Shaping a nanobody against an S4 domain protein

The target is an RNA-binding S4 domain protein from Eubacteriales, possibly one domain of a longer chain. The site spans helices and loops, mixing polar and charged side chains with a few hydrophobic ones. The binder is a nanobody, numbered sequentially along its chain. All structures and binding effects here come from prediction, not from laboratory tests.

Target sequence: MAEPIEIQTPFIKLEQLLKLAGAFPTGGGCKEAIQSGQVQVNGAVCLLRGKKLHPGDQVTCGGHIWQVITP

Starting nanobody: QVQLVESGGGLVQAGDSLRVSCAGSGFTDDFDIMGWFRQAPGKEREFVASITDDGKAYYADSVRGRFTISRDNAESMMYLQMNSLKPEDTAVYYCAAHDEDDDDEPPGYVSQYWGQGTQVTVSS

This is the structural model for those sequences.
């Protein structure tokens, strides 16, 4: 059950998506979650805070799923 | 093309130490972050440790205090020192490296690279 994240730009970076979604109360939490292997992009663990996400990409963390969409 | 090759795996007894290495090639700059993952038979690949290009390390709870990750950017090497090994540490150990994605890159460019793995077996 993926929650939509609508973007107005060609992409959103992974850390920015997690912040926008409110996955963690601070930006430091998002950085640590990514760099400690807690976050998957399209089913593969991604350690890159700056991973560019485009419409159709899915992010999984802590049992939550988000999908990047266009308006 | 970027390639990662693991080495240093083997058969050891519980309580022993072992160091595995990951050699990188393929004419790229330093990777932003590198890491070790492992996969036991019949299980999904799991995170073990990661290290940023400036040396900050992260560890899975199951290995914290026993394993130490390090990297040598000048030699394009990453290491995992595994102390106090337990039978549950038995797995194929994979290194991974991540480079920043760039939408100017050619089609088919990947931002995440994996080695082929090295077997670590810990007997009791």
């Amino acid at each position: 059950m993926a929650e939509p994240i609508e973007i107005q730009t060609p992409f959103i970076k992974l850390e920015q998506l997690l912040k926008l979604a409110g996955a963690f109360p601070t930006g430091g939490g998002c950085k640590e979650a990514i760099q400690s292997g807690q976050v998957q992009v399209n089913g593969a663990v991604c350690l890159l805070r700056g991973k560019k996400l485009h419409p159709g990409d899915q992010v999984t963390c802590g049992g939550h799923i988000w999908q990047v969409i266009t308006p | 093309q970027v390639q990662l090759v693991e080495s240093g795996g083997g058969l050891v007894q519980a309580g022993d130490s072992l160091r595995v290495s990951c050699a990188g090639s393929g004419f790229t700059d330093d990777f932003d972050i590198m890491g070790w993952f492992r996969q036991a038979p019949g299980k999904e690949r799991e995170f073990v440790a990661s290290i940023t290009d400036d040396g900050k390390a992260y560890y899975a709870d199951s290995v914290r205090g026993r394993f130490t990750i390090s990297r040598d950017n000048a030699e394009s090497m990453m290491y995992l020192q595994m102390n106090s090994l337990k039978p549950e540490d038995t797995a194929v150990y994979y290194c991974a490296a991540h480079d920043e994605d760039d939408d100017d890159e050619p089609p088919g460019y990947v931002s995440q690279y994996w080695g082929q793995g090295t077997q670590v077996t810990v007997s009791s």

The target's helices contribute Q16, K19, E32, Q35 and S36, and its loops F11, K13, G37, V45 and L47 through K52. Each variant is built on and compared with the parent, the best design so far. Swaps are always in the binder.

1. H98->Y changes CDR3. The starting nanobody has no reliable placement, so the histidine has no known partners. H98->Y is predicted to improve binding, and the variant becomes the parent. Y98 rests against target L47 and L48, and its larger, less polar ring likely suits these leucines better.

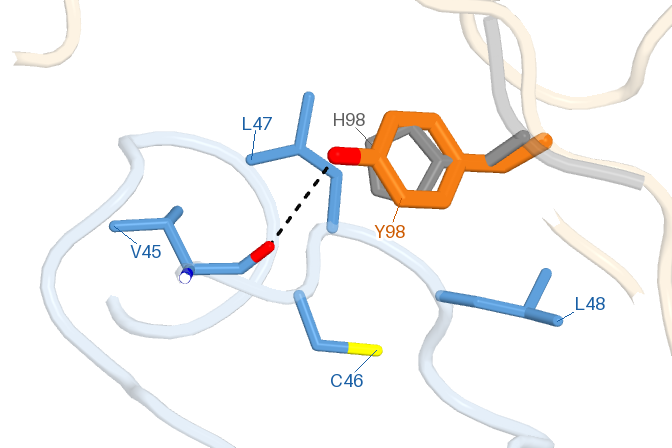
H98->Y beside target V45, C46, L47 and L48, with the old side chain gray, the new one orange and target residues blue. The close-ups each come from a single predicted structure, whose polar contacts are dashed; the discussion ignores those that don't recur across predictions.

2. In I33->A + S111->L, the CDR1 isoleucine lies against target Q35 and L47, while the CDR3 serine grazes target L48 and K51. Binding with this pair is predicted to worsen sharply. The model no longer places the binder with confidence. Alanine may leave a gap over target L47, though the two swaps cannot be separated.

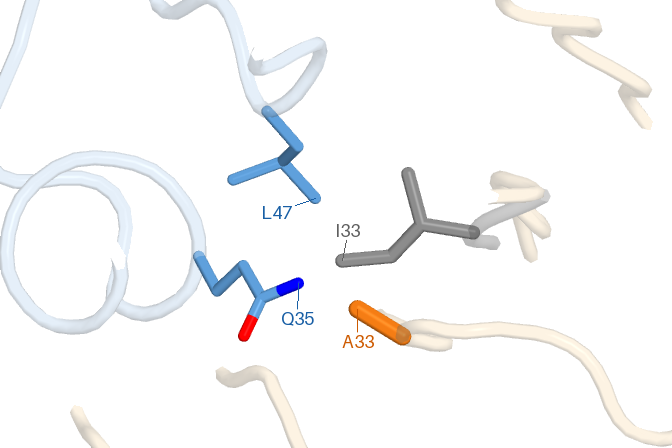
I33->A with target Q35 and L47.

3. I33->Q + Y58->L replaces the same isoleucine and a CDR2 tyrosine that covers target E32, Q35 and S36 and hydrogen-bonds to Q35. Set against the target, this variant shows a large predicted loss in affinity. No dependable complex emerges. Glutamine brings a polar group to a leucine contact, and L58 cannot make the tyrosine's hydrogen bond; either could be responsible.

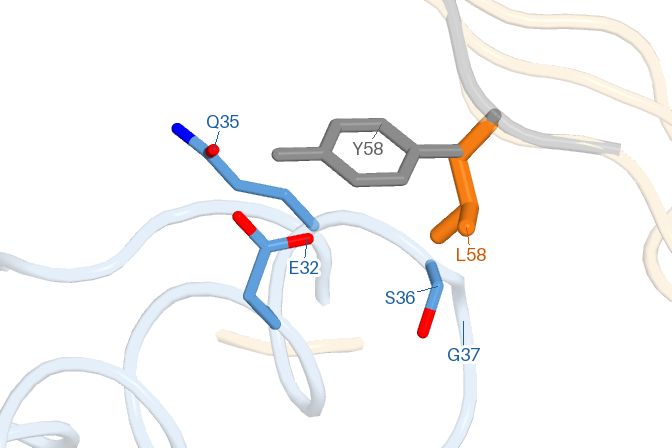
Y58->L overlaid on the parent's pose, near target E32, Q35, S36 and G37.

4. I33->L exchanges the residue on target Q35 and L47 for its isomer. It is predicted to improve binding greatly, and is carried forward. L33 keeps both partners, but the binder shifts: its framework F47 reaches target V45, and its E100 meets target R49, hydrogen-bonding to the backbone. The bond from binder Y58 to target Q35 goes, as do the contacts of binder D101 and D102 with target K52. Moving the side chain's branch outward apparently allows a better seating.

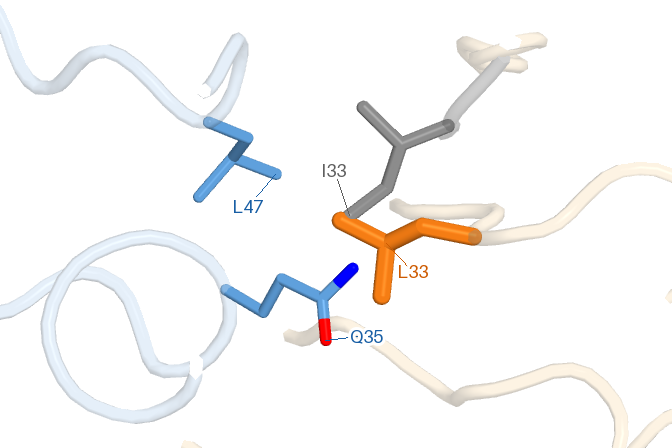
I33->L with target Q35 and L47.

5. Y58->L + G108->P removes the ring over target E32, Q35 and S36, and a CDR3 glycine that brushes target K13. Binding is expected to become much weaker. The binder's position is now uncertain. Leucine may cover the helix poorly, or proline may forbid a backbone shape that glycine allows.

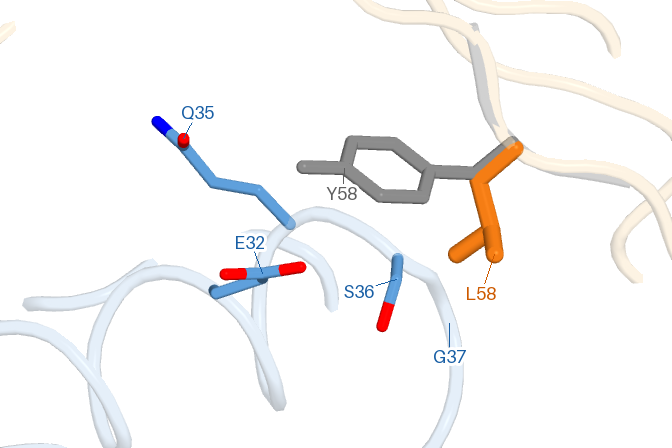
Y58->L overlaid on the parent's pose, beside target E32, Q35, S36 and G37.

6. Y58->A + V110->I alters that tyrosine again, along with a CDR3 valine lying on target L48 and G50. The variant shows a steep drop in computed affinity. A58 reaches only target S36, and I110 touches target L48 and R49. Binder K56 gains a salt bridge to target E32, but binder F37 leaves target V45, and binder E100 loses its bond to the target G50 backbone. The new ion pair seems too little to offset these losses.

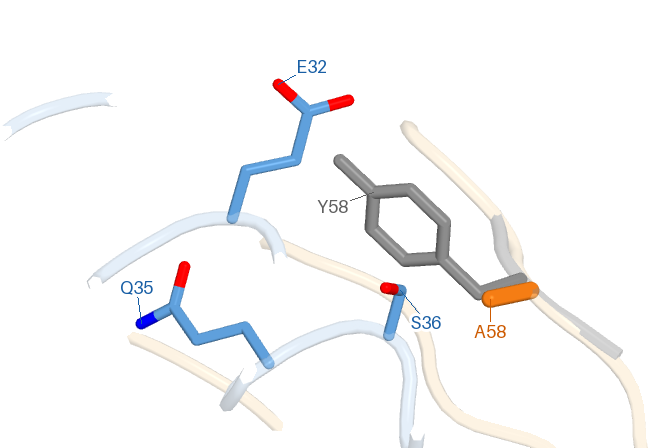
Y58->A with target E32, Q35 and S36.

7. In S50->A + D102->E, the CDR2 serine hydrogen-bonds to the backbone of target Q35, and the CDR3 aspartate has no lasting partner. The pair is expected to impair binding severely. The model finds no convincing arrangement. Alanine lacks the bonding hydroxyl, which makes it the likelier cause, though it is not tested alone.

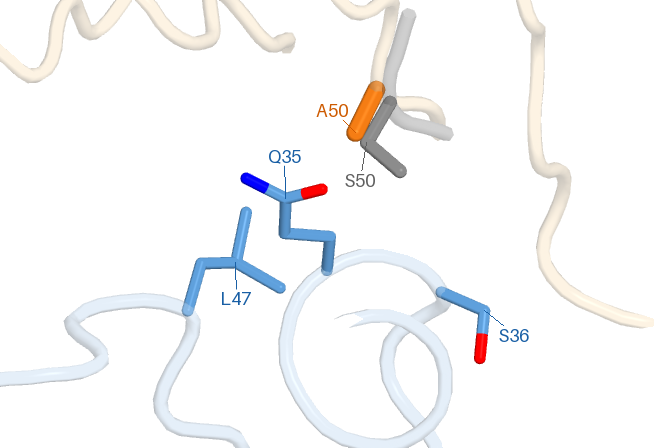
S50->A with target Q35, S36 and L47.

8. S50->P + Y58->W replaces both the serine bonded to target Q35 and the tyrosine over target E32, Q35 and S36. Modelled binding worsens greatly. Again there is no trustworthy placement. Proline removes the hydroxyl and may distort the strand, while tryptophan may be too broad for the tyrosine's place.

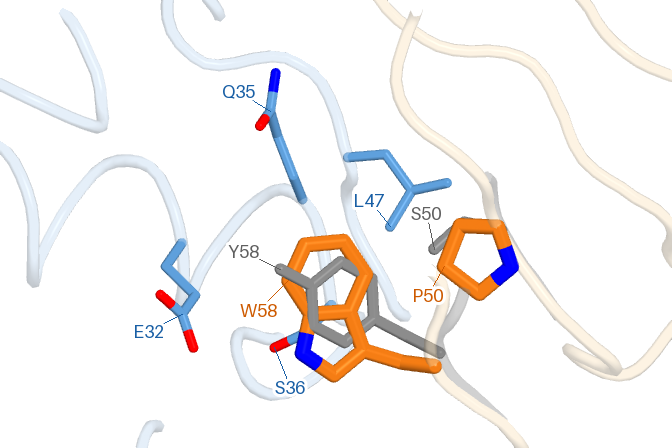
S50->P + Y58->W with target E32, Q35, S36 and L47.

9. Y58->K + Y98->F changes two tyrosines, the first on target E32, Q35 and S36, the second on target L47 and L48. Against the target, the result is a large predicted loss in affinity. The complex becomes ill-defined. Lysine could in principle pair with target E32, but it gives up a flat ring, and F98 lacks a hydroxyl; their shares are unknown.

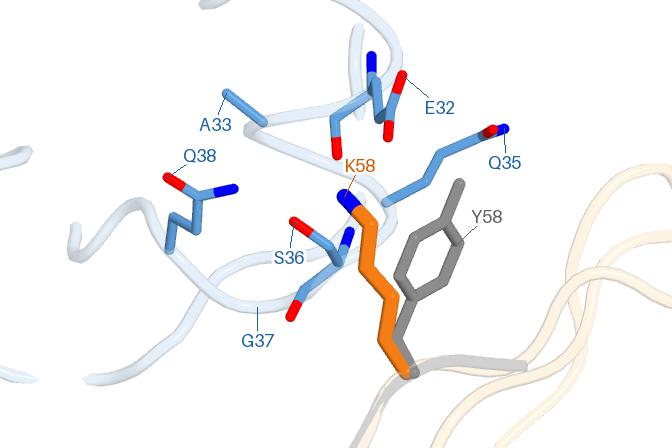
Y58->K overlaid on the parent's pose, near target E32, Q35, S36 and Q38.

10. Y98->L changes only the ring on target L47 and L48. It is predicted to impair binding greatly. L98 still touches both leucines, so the list of partners does not explain the loss. Hydrophobicity alone seems insufficient, and the tyrosine's reach and shape may matter.

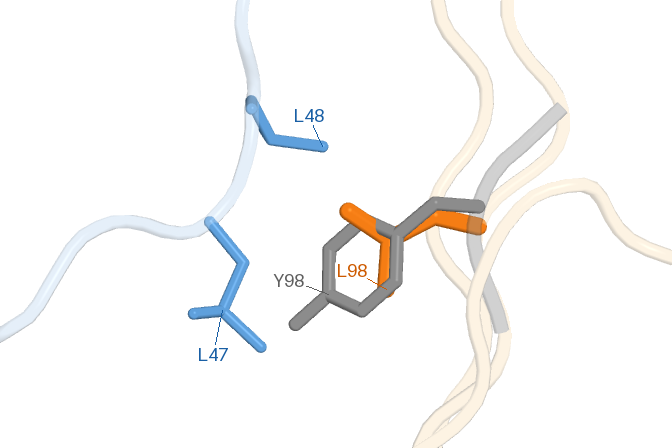
Y98->L with target L47 and L48.

11. P107->E + S111->E puts two acids into CDR3. The proline lies against target R49 and its backbone hydrogen-bonds to target K13; the serine skims target L48. Binding is predicted to improve greatly, and both swaps enter the parent. E107 has no steady partner and E111 still only skims, but elsewhere binder D102 forms a salt bridge with target K31, D104 meets target Q16, and the E105 backbone bonds to target K13. The loop may settle better without proline, or extra negative charge may suit the basic surroundings.

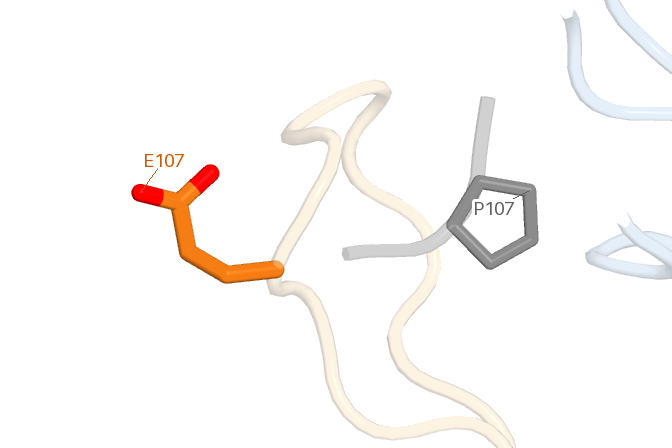
P107->E with the earlier binder superimposed and no target residue close enough to draw.

12. E105->D shortens a residue whose backbone hydrogen-bonds to target K13. The variant shows essentially no change in predicted affinity, so the parent stays. D105 makes the same bond, plausibly because a main-chain contact depends little on side-chain length.

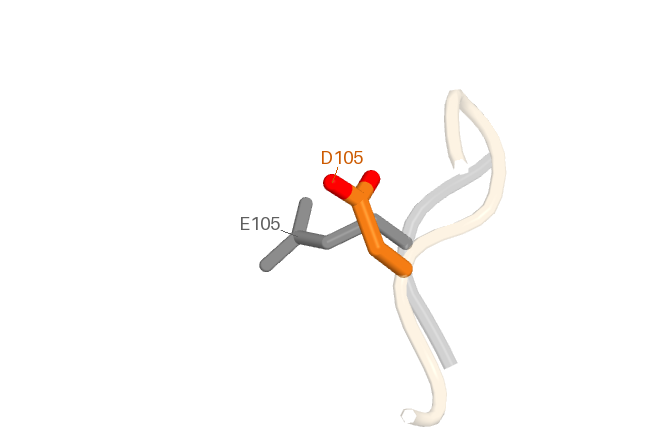
E105->D, with no target residue close enough to draw.

13. Y58->K, by itself, replaces a tyrosine that now lies on target E32 and S36. It is expected to impair binding severely. The binder cannot be placed reliably. This swap is thus enough to do the damage, suggesting that a possible ion pair with target E32 is no substitute for the tyrosine's fit against the helix.

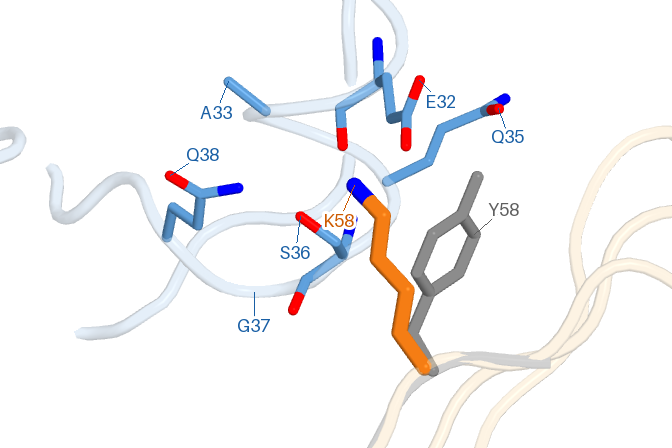
Y58->K overlaid on the parent's pose, beside target E32, Q35, S36 and Q38.

14. In T52->L + Y58->H, the CDR2 threonine grazes target Q35 and the tyrosine covers target E32 and S36. Binding with these swaps is expected to worsen. L52 remains marginal, and H58 keeps target S36 but loses E32. The smaller ring may fall short, although the leucine could also contribute.

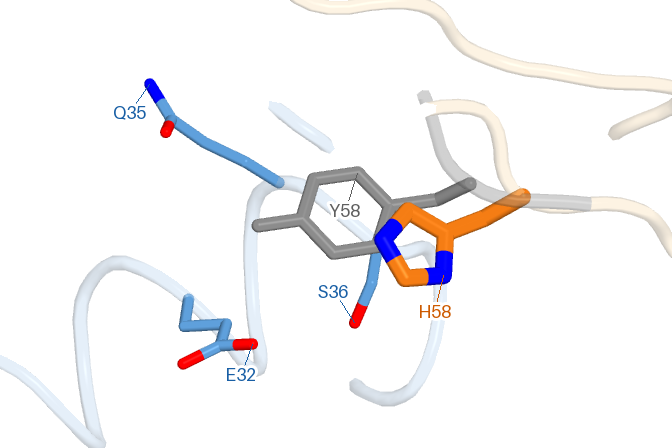
Y58->H with target E32, Q35 and S36.

15. Y98->W + E111->L enlarges the ring on target L47 and L48 and removes an acid at the fringe of L48. The variant shows a large loss in computed affinity. No settled complex is found. Crowding by tryptophan is the more plausible cause, since position 111 makes so little contact.

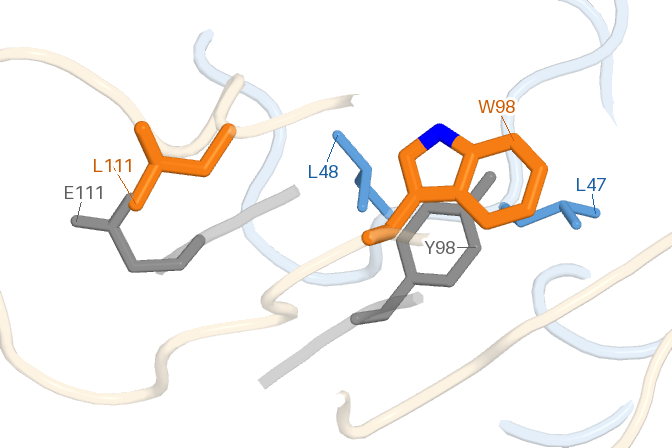
Y98->W + E111->L with target L47 and L48.

16. V110->S + Q112->E changes a valine on target L48 and G50 and a CDR3 glutamine on target L48. The pair is predicted to improve binding, and both swaps are kept. S110 touches only target G50, E112 stays on target L48, and the binder's G108 backbone gains a hydrogen bond to target K13. The smaller serine may let the loop settle, or the acid may suit nearby basic residues; neither is tested alone.

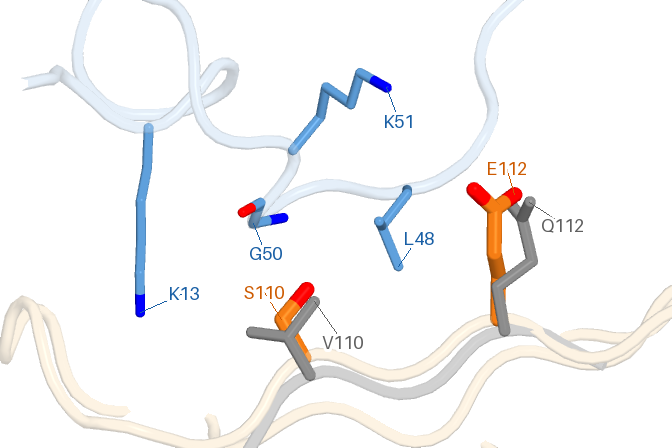
V110->S + Q112->E with target K13, L48, G50 and K51.

17. E111->Y replaces the acid that skims target L48. Predicted binding holds, and the parent is retained. Y111 is just as peripheral. Binder D104 trades its packing on target Q16 for a backbone hydrogen bond and nears the like-charged target E15, while the binder's P106 backbone bonds to target K13. These changes may cancel, and the charge at 111 appears dispensable.

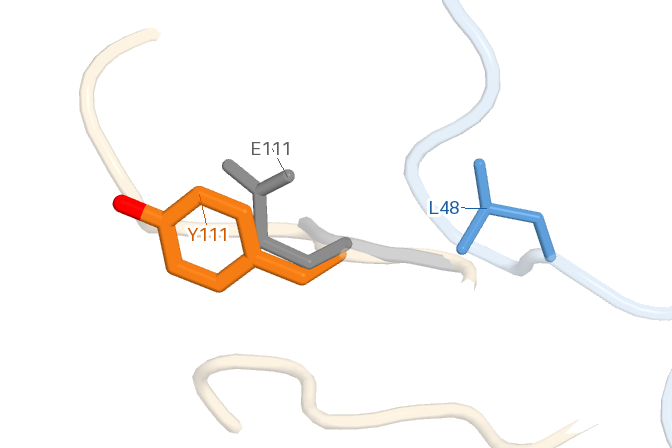
E111->Y with target L48.

18. L33->Y + Y98->R changes the leucine on target Q35 and L47 and the tyrosine on target L47 and L48. Against the target, the variant shows a large predicted loss in affinity. Its placement is unresolved. Tyrosine may be too bulky at 33, and arginine brings positive charge to leucines flanked by target R49 and K51.

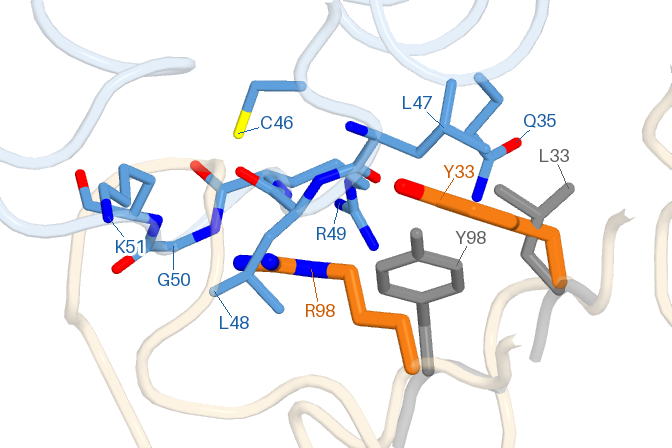
L33->Y + Y98->R overlaid on the parent's pose, near target Q35, L47, L48, R49 and K51.

19. In P106->Y + E111->L, the CDR3 proline lies on target F11 and the glutamate brushes target L48. The pair is expected to make little difference to binding, and is not adopted. Y106 touches target T9 as well as F11, L111 stays marginal, and binder S110 reaches target L48. Extra contact at these edges seems to add little.

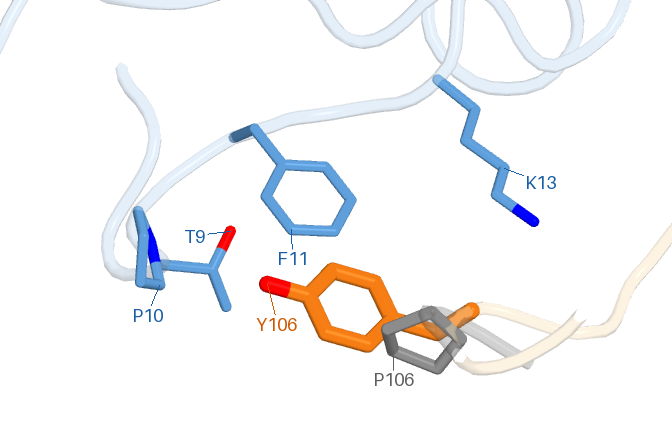
P106->Y with target T9, P10, F11 and K13.

The best design is variant 16, carrying I33->L + H98->Y + P107->E + V110->S + S111->E + Q112->E. Its interface is modelled with confidence, and its predicted binding is far better than the start's.

Final nanobody: QVQLVESGGGLVQAGDSLRVSCAGSGFTDDFDLMGWFRQAPGKEREFVASITDDGKAYYADSVRGRFTISRDNAESMMYLQMNSLKPEDTAVYYCAAYDEDDDDEPEGYSEEYWGQGTQVTVSS

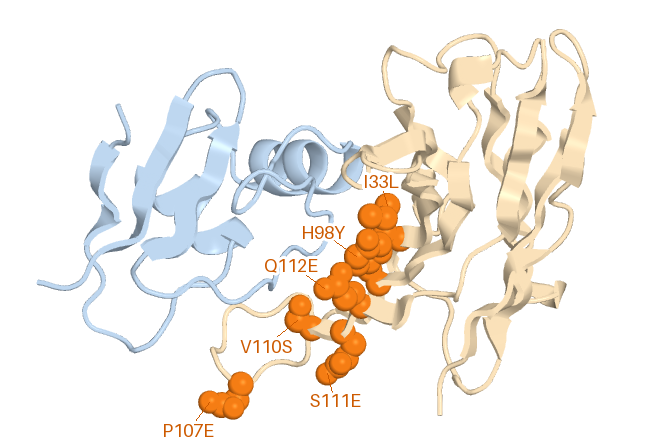
The whole final complex, with the target pale blue, the binder pale orange and side chains that differ from the start as orange spheres.

The predictions favor closely fitted cover for the target's hydrophobic V45, L47 and L48. The binder supplies leucine at 33, tyrosine at 98 and the framework phenylalanines F37 and F47. Shape matters: on their own, isoleucine at 33 and histidine or leucine at 98 all fare worse.

On the target helix, they favor tyrosine at binder position 58, which ends up lying on target E32 and S36 and hydrogen-bonding to E32. They also favor serine at 50, bonded to the target Q35 backbone, though it is only ever replaced alongside another swap.

Around the target's basic loops, they favor an acidic CDR3 rich in hydrogen bonds. In the final model, binder E100 bonds to the backbone of target R49 and G50, D102 forms a salt bridge with target R49, D104 bonds to target Q16, and the backbones of E105 and G108 engage target K13. Binder S110 and E112 lie on target G50 and L48, respectively. Position 111 is permissive, and 105 and 106 tolerate the replacements tried.

Avoid giving up either tyrosine, removing the hydroxyl at 50, or putting a tiny, polar or bulky residue at 33: every variant that does so is predicted to bind less well.